Researcher: A tyrosine on a strand marks this site, beside a helix crowded with acidic residues. The target is a HicB-like antitoxin domain-containing protein from Coriobacteriales: MRCTHPAIFEKNELGGYSIHFPDLPECYTDGDSFEDVIEMASEAMELVVESYVDNGRPLPLPSLDCNPPEGKRLVYITSICAASGTA

The starting antibody Fv is: VH: QVQLVQSGAEVKETGESLNISCKVSGNSFTGRLISWVRQMPGNGLEWMGRINPRKSYTNYRPSFQGHVTISADKSTSTAYLQWRSLKASDTAMYYCARPGMPDPGKDFHLNHFAIWGQGTMVTVSS VL: EIVMTQSPLTLPVTPGAPASISCRSSQSRLHSGGYNFLDWYLQKPGQSPQLLIYLASNRASGVPDRFSGSGSGTDFTLKISRVEAEDVGVYYCMQSSSSEDFGQGTRLEIK

In silico complex, binder last:
Amino acid sequence: MRCTHPAIFEKNELGGYSIHFPDLPECYTDGDSFEDVIEMASEAMELVVESYVDNGRPLPLPSLDCNPPEGKRLVYITSICAASGTA
Amino acid sequence: QVQLVQSGAEVKETGESLNISCKVSGNSFTGRLISWVRQMPGNGLEWMGRINPRKSYTNYRPSFQGHVTISADKSTSTAYLQWRSLKASDTAMYYCARPGMPDPGKDFHLNHFAIWGQGTMVTVSS
Amino acid sequence: EIVMTQSPLTLPVTPGAPASISCRSSQSRLHSGGYNFLDWYLQKPGQSPQLLIYLASNRASGVPDRFSGSGSGTDFTLKISRVEAEDVGVYYCMQSSSSEDFGQGTRLEIK
């Protein structure tokens, strides 16, 4: 299935970026550049969603109208994610 | 079970090209980052770079940029590490590695290596 | 690039005794969300590395509870409460933020 979630990213102390998901609080990663952190976030989200499905946990709904904290930025990450069962 | 199966040992001469492989089995290849890690004889581990196979996006440690090429083939679920011209200092064990599945109820970060290939020994002689 | 410094580089241990390995990073591993991006690996003789600890203190699946990780910021410790013969190998810490940087390794030996 396709899933989309807001993610909040910011520059880190290494000159790269840290990113996390408000709807998936256990999901964190970093990247060396904006493009890298987007790719890392996409992969991390896919794995976390797959874990929800594998363990029978309901997937969180994506938050709408997110406002990032001051000094942080918002992106939406869309990926092909595992579905609960094959229907 | 996800497994990373690497191509066999190589004995080469300086200046030759080489392509070694890491085949992913058990789960979808395209949604998983693959990293390459070098271990020179008698030395520690050194991350070389990674690829996102779905988008063919690569990231390299600067010391390897331009010397090696990391690529992937989605149709065969295989990642590659390639040299156009080997140096004697390329003699090493090469591992591919990737993150594992998140544990239920535990925090997860992508930047770890839970699953490793068996290694490919590359010997480069003059 | 973050320099990861391990001590000791060689650690001889009597079977059944505790062991402690230190890892120090040149920059803080503490993420703004409160996590330390620091992992530990073991490479047994003739084998591929295996993950022991992720995010400073979480044991990976299948890792015995005699292994524990602690620390924050720049100073981290891996402890083995009772060393067994199967624990012989080289232990690496790795910083896992933005890029991956391994420590130089600590070789644990049975004496």

Modeller: That tyrosine is Y28. Every structure here is predicted, and every outcome is computed from those structures, not measured. Numbering is sequential along each chain; binder residues carry VH or VL, and the rest are the target's.

Researcher: What does N to K at position 111, in VH CDR-H3, do?

Modeller: It scores level with the starting design, which remains the reference. The asparagine hydrogen-bonds to T29; lysine instead forms a salt bridge with D30, bonds to its backbone and touches M40. Lost contacts at VH Y57 may offset that.

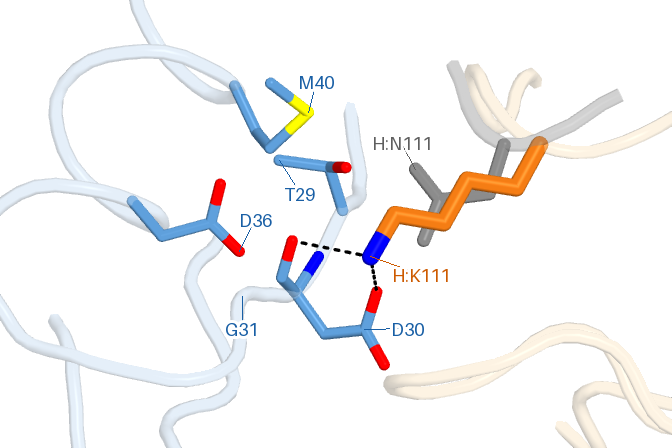
VH N to K at position 111 near T29, D30 and M40, with the old side chain gray, the new orange and target residues blue. Each close-up shows one of several predicted models, with close polar atoms joined by dashes; the description keeps to bonds found in a majority of the models.

Researcher: And H to N at position 109 in that loop?

Modeller: Predicted binding holds steady, so the reference stays. Histidine only grazes Y28, and asparagine grazes Y28 and T29.

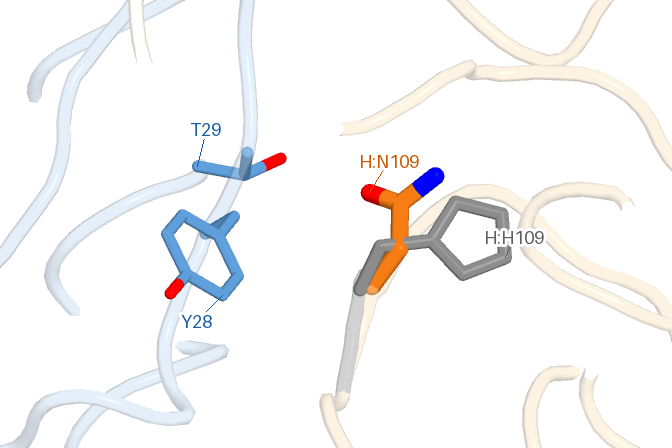
VH H to N at position 109, beside Y28 and T29.

Researcher: What about F to S at position 29 in VH, with G to E at position 33 in VL?

Modeller: This candidate is expected to be a stronger binder and becomes the reference. Neither residue at VH 29 makes steady target contact. In CDR-L1, where glycine hardly reaches Y28, glutamate rests against H20 and pairs with K72. That added reach may help, though neither change is isolated.

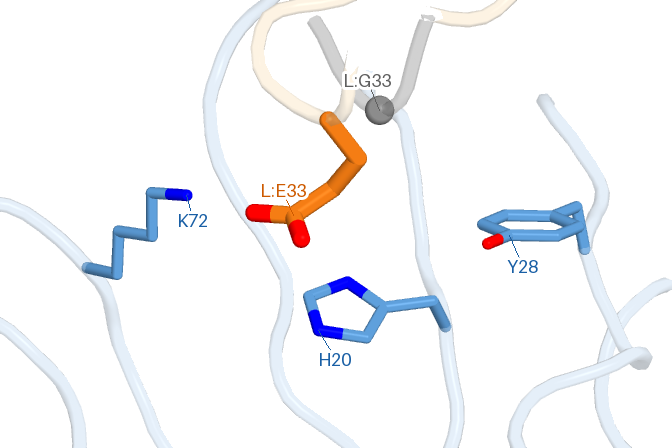
VL G to E at position 33, with H20, Y28 and K72.

Researcher: Then E to Q at position 33 in VL?

Modeller: It scores about the same, and glutamate stays. Glutamine keeps the H20 contact without the K72 salt bridge, suggesting the charge is dispensable.

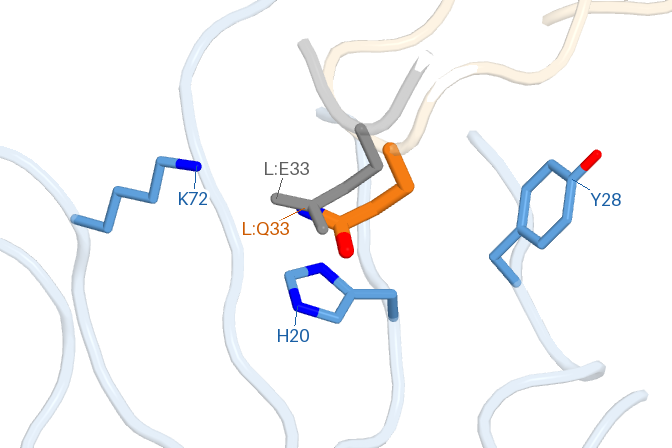
VL E to Q at position 33, with H20 and K72.

Researcher: How does N to K at position 111 in VH fare on this reference?

Modeller: Here it is predicted to boost binding, and it carries forward. Asparagine bonds to T29 and the D30 backbone; lysine gives up T29 but adds the D30 salt bridge and M40 packing. A long, positive side chain plausibly suits both, but it makes the same contacts in the earlier tie, so they cannot explain the difference.

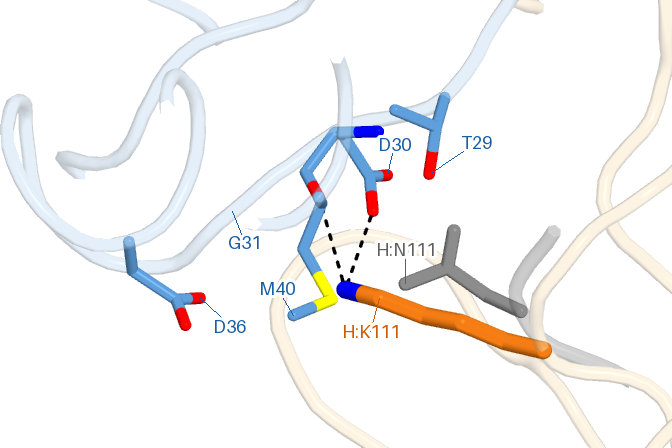
VH N to K at position 111, with T29, D30 and M40.

Researcher: Take Y to W at position 57 and D to N at position 107, both in VH.

Modeller: The pair scores below the reference and is dropped. In CDR-H2, tyrosine bonds to D36 and lies against D36, E39 and M40, while tryptophan holds only E39. Either residue at VH 107 touches Y28, so the smaller helix footprint is the likelier cause.

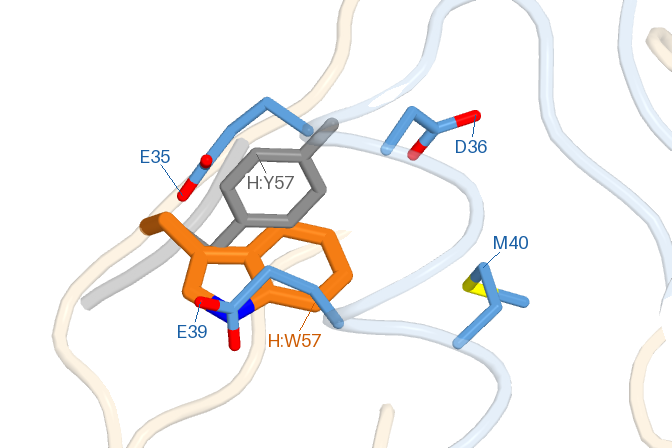
VH Y to W at position 57, with D36, E39 and M40.

Researcher: What of R to N at position 32 and L to G at position 110 in VH, plus Y to K at position 35 in VL?

Modeller: Together they are predicted to boost binding, giving a new reference. In CDR-H1, arginine's salt bridges to E43, E46 and E50 give way to a backbone hydrogen bond with E43. Glycine sheds leucine's packing on M40, E43 and A44, while lysine keeps tyrosine's Y28 contact. VH T30 gains a bond to E50, and VH R50 and VH K55 pair with D36 and E39. The fit may shift favorably, but no single change earns the credit.

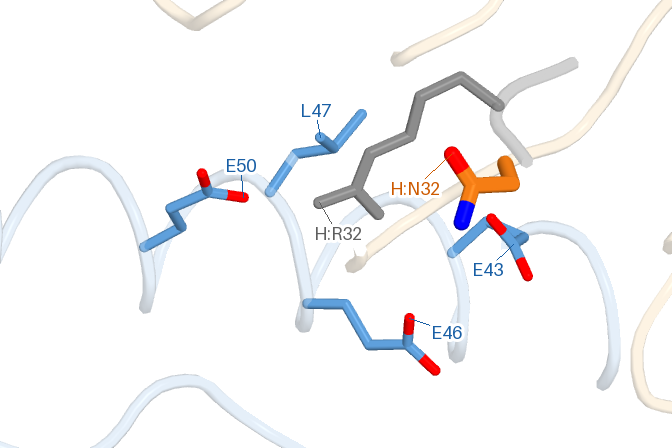
VH R to N at position 32, with E43, E46, L47 and E50.

Researcher: And in VH, L to M at position 33 with P to L at position 99?

Modeller: Expected binding is unchanged, so neither is kept. Methionine reproduces leucine's contacts with M40 and E43. The new leucine reaches L47, where proline has no steady contact, to no evident benefit.

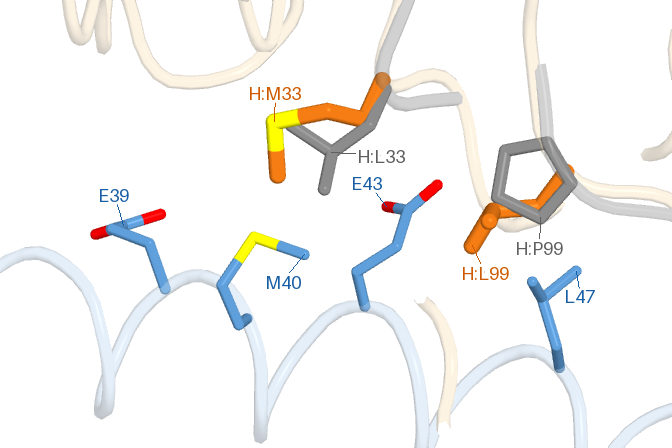
VH L to M at position 33 and P to L at position 99, with M40, E43 and L47.

Researcher: What about N to R at position 59 in VH?

Modeller: It scores alongside the reference, which stands. A hydrogen bond to D32 becomes a salt bridge, with packing on D36; apparently either polar partner serves.

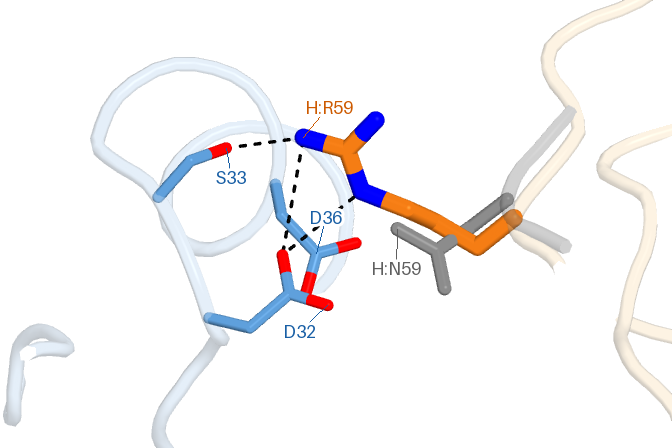
VH N to R at position 59, with D32 and D36.

Researcher: Consider Y to N at position 57, N to A at position 59 and F to I at position 108, all in VH.

Modeller: That candidate is expected to be a far weaker binder and is discarded. Asparagine trades tyrosine's spread over E35, D36 and E39 for a bond to E39, and alanine loses D32. Isoleucine keeps phenylalanine's backbone bonds to E26 and Y28 and packing on L47 and V48, but misses A44. Any of these losses could contribute.

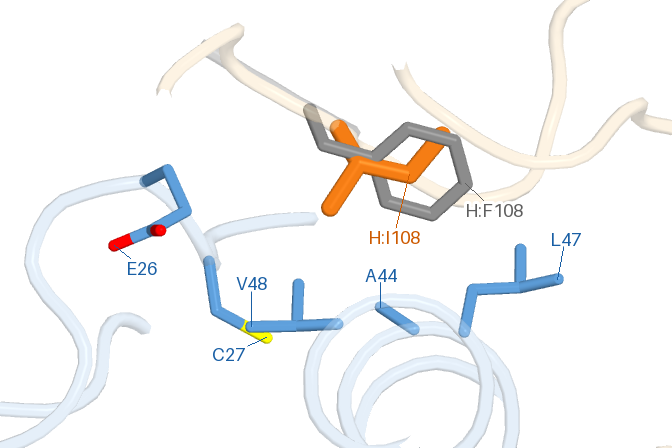
VH F to I at position 108, with E26, A44, L47 and V48.

Researcher: And S to Q at position 98, in VL CDR-L3?

Modeller: Predicted binding barely moves, so serine stays. Glutamine retains N12 and L14 and spreads onto G16 and G31, but loses a backbone bond with D32, perhaps an even trade.

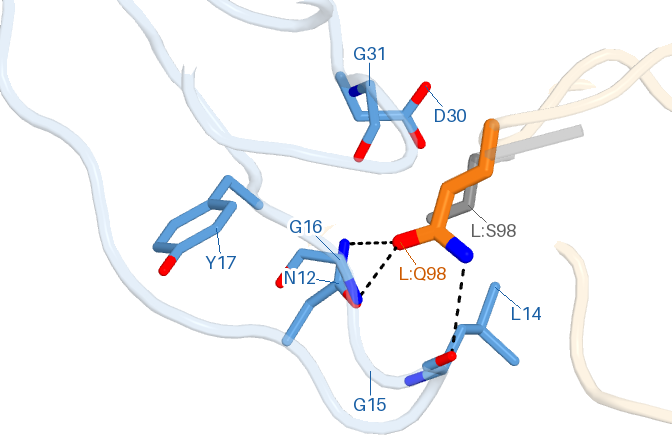
VL S to Q at position 98, with N12, L14, G16 and G31.

Researcher: What about Y to R at position 57 and K to Y at position 111 in VH?

Modeller: They are predicted to diminish binding, and the reference holds. Arginine pairs with D36 but loses E35, while VH R50 loses its own D36 bridge. The new tyrosine bonds to M40 and E43, abandoning lysine's hold on D30. Either disruption might be responsible.

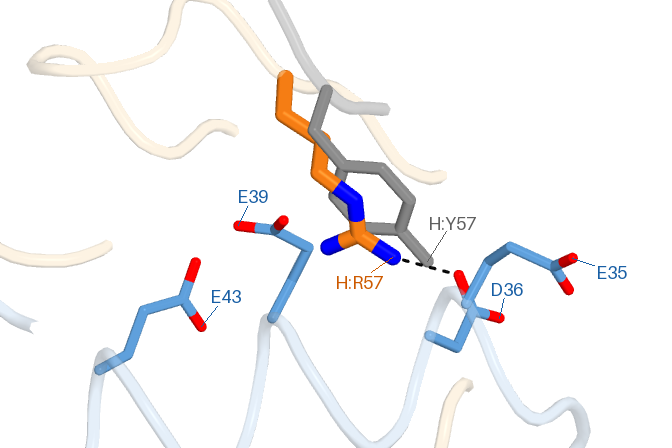
VH Y to R at position 57, with E35, D36 and E39.

Researcher: Take K to E at position 106 and D to P at position 107 in VH, with H to R at position 31 in VL.

Modeller: This scores about even and is not kept. VH 106 skims E26 either way, and proline settles against Y28, which aspartate only brushes. Arginine exchanges histidine's contacts with S18, Y28 and T29 for N12 and a D30 salt bridge.

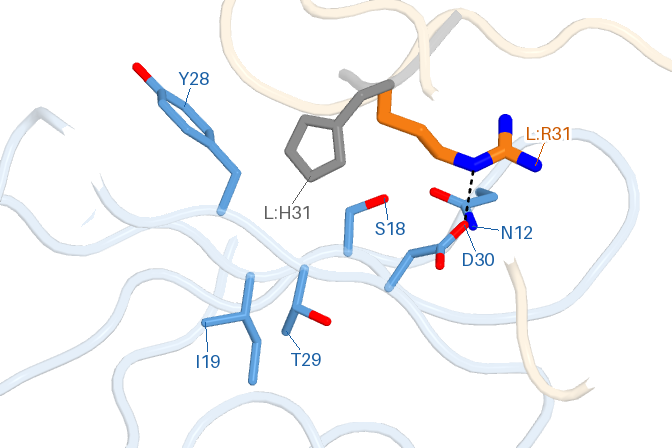
VL H to R at position 31, with N12, S18, Y28, T29 and D30.

Researcher: And D to G at position 107 with F to W at position 108 in VH?

Modeller: The result is expected to be a weaker binder, so both revert. Glycine, like aspartate, makes little contact. Tryptophan preserves the backbone bonds but loses V48, so it may fit this hydrophobic patch less well, although glycine could also loosen the loop.

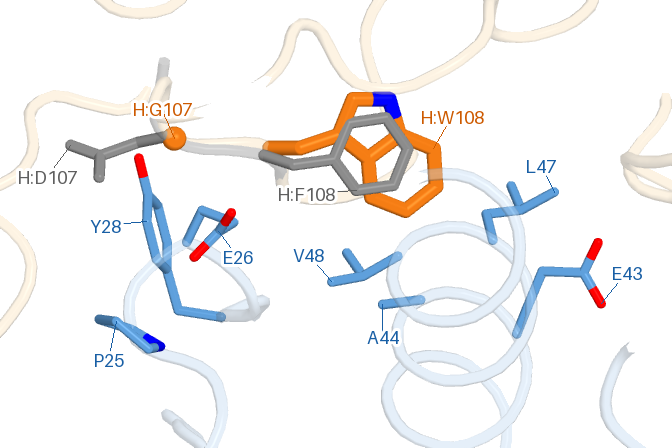
VH F to W at position 108 and D to G at position 107, with Y28, A44, L47 and V48.

Researcher: What does S to P at position 28 in VH do?

Modeller: It leaves predicted binding, and the reference, as they are. Serine scarcely reaches E50, and proline makes no lasting contact.

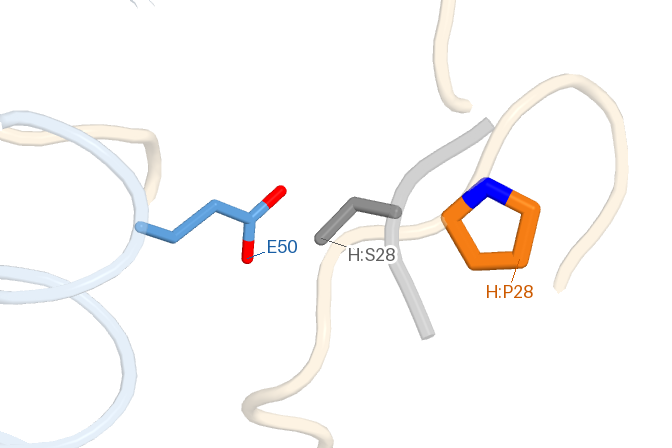
VH S to P at position 28, near E50.

Researcher: How about H to N at position 109 in VH, with S to V at position 32 in VL?

Modeller: This candidate scores above the reference and replaces it. Asparagine keeps the backbone bond to T29 and adds packing there. Valine swaps serine's hydrogen bond to E10 for packing on E10 and S18. A closer fit to the strands may help; the asparagine alone is neutral on the starting design, but that does not isolate valine here.

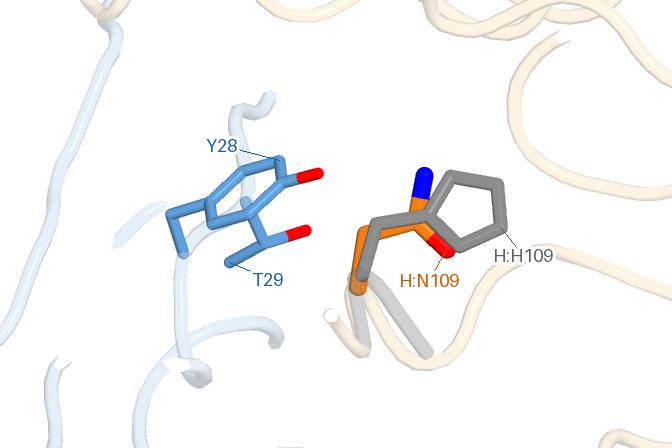
VH H to N at position 109, beside Y28 and T29.

Researcher: And M to L at position 101 and D to P at position 107 in VH, with H to R at position 31 in VL?

Modeller: These are predicted to diminish binding and are left out. Leucine trades S51 for L47, proline loses aspartate's hydrogen bond to Y28, and arginine leaves Y28 and T29 for D30. The proline and arginine also appear in an earlier tie, so the leucine or the altered background may matter.

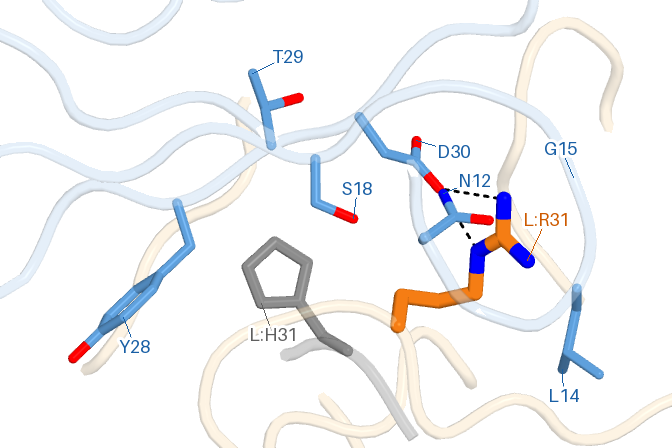
VL H to R at position 31, with S18, Y28, T29 and D30.

Researcher: Which design comes out best?

Modeller: The reference that adds VH N109 and VL V32. It is expected to be a far stronger binder than the start, with a confidently modelled interface: VH: QVQLVQSGAEVKETGESLNISCKVSGNSSTGNLISWVRQMPGNGLEWMGRINPRKSYTNYRPSFQGHVTISADKSTSTAYLQWRSLKASDTAMYYCARPGMPDPGKDFNGKHFAIWGQGTMVTVSS VL: EIVMTQSPLTLPVTPGAPASISCRSSQSRLHVEGKNFLDWYLQKPGQSPQLLIYLASNRASGVPDRFSGSGSGTDFTLKISRVEAEDVGVYYCMQSSSSEDFGQGTRLEIK

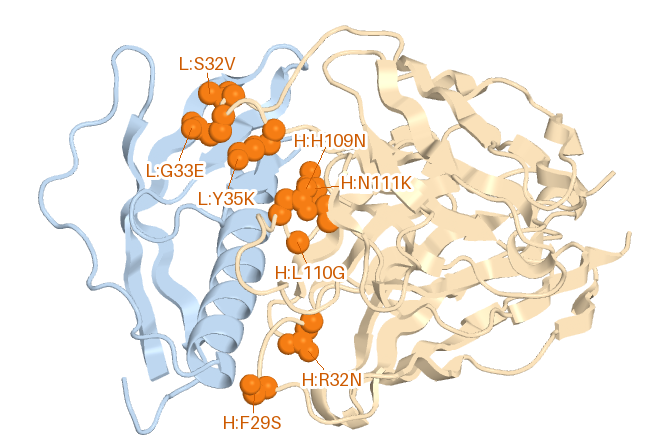
The final complex, target pale blue and binder pale orange, with side chains that differ from the start as orange spheres.

Researcher: What does this target want from a binder?

Modeller: The predictions favor aromatic rings of the right size: VH F108 against A44, L47 and V48, its backbone paired with E26 and Y28, and VH Y57 across E35, D36 and E39. Every candidate replacing either scores lower, though always with accompanying changes, so those replacements look best avoided.

Around them, the models favor lysine at VH 111 between D30 and M40, leucine or methionine at VH 33, and a polar partner for D32 at VH 59. On the strands, they favor glutamate or glutamine at VL 33 reaching H20, and compact VH N109 and VL V32 together. Avoid adding positive charge merely because the site is acidic: new arginine salt bridges bring no predicted gain, and the best design does without VH R32.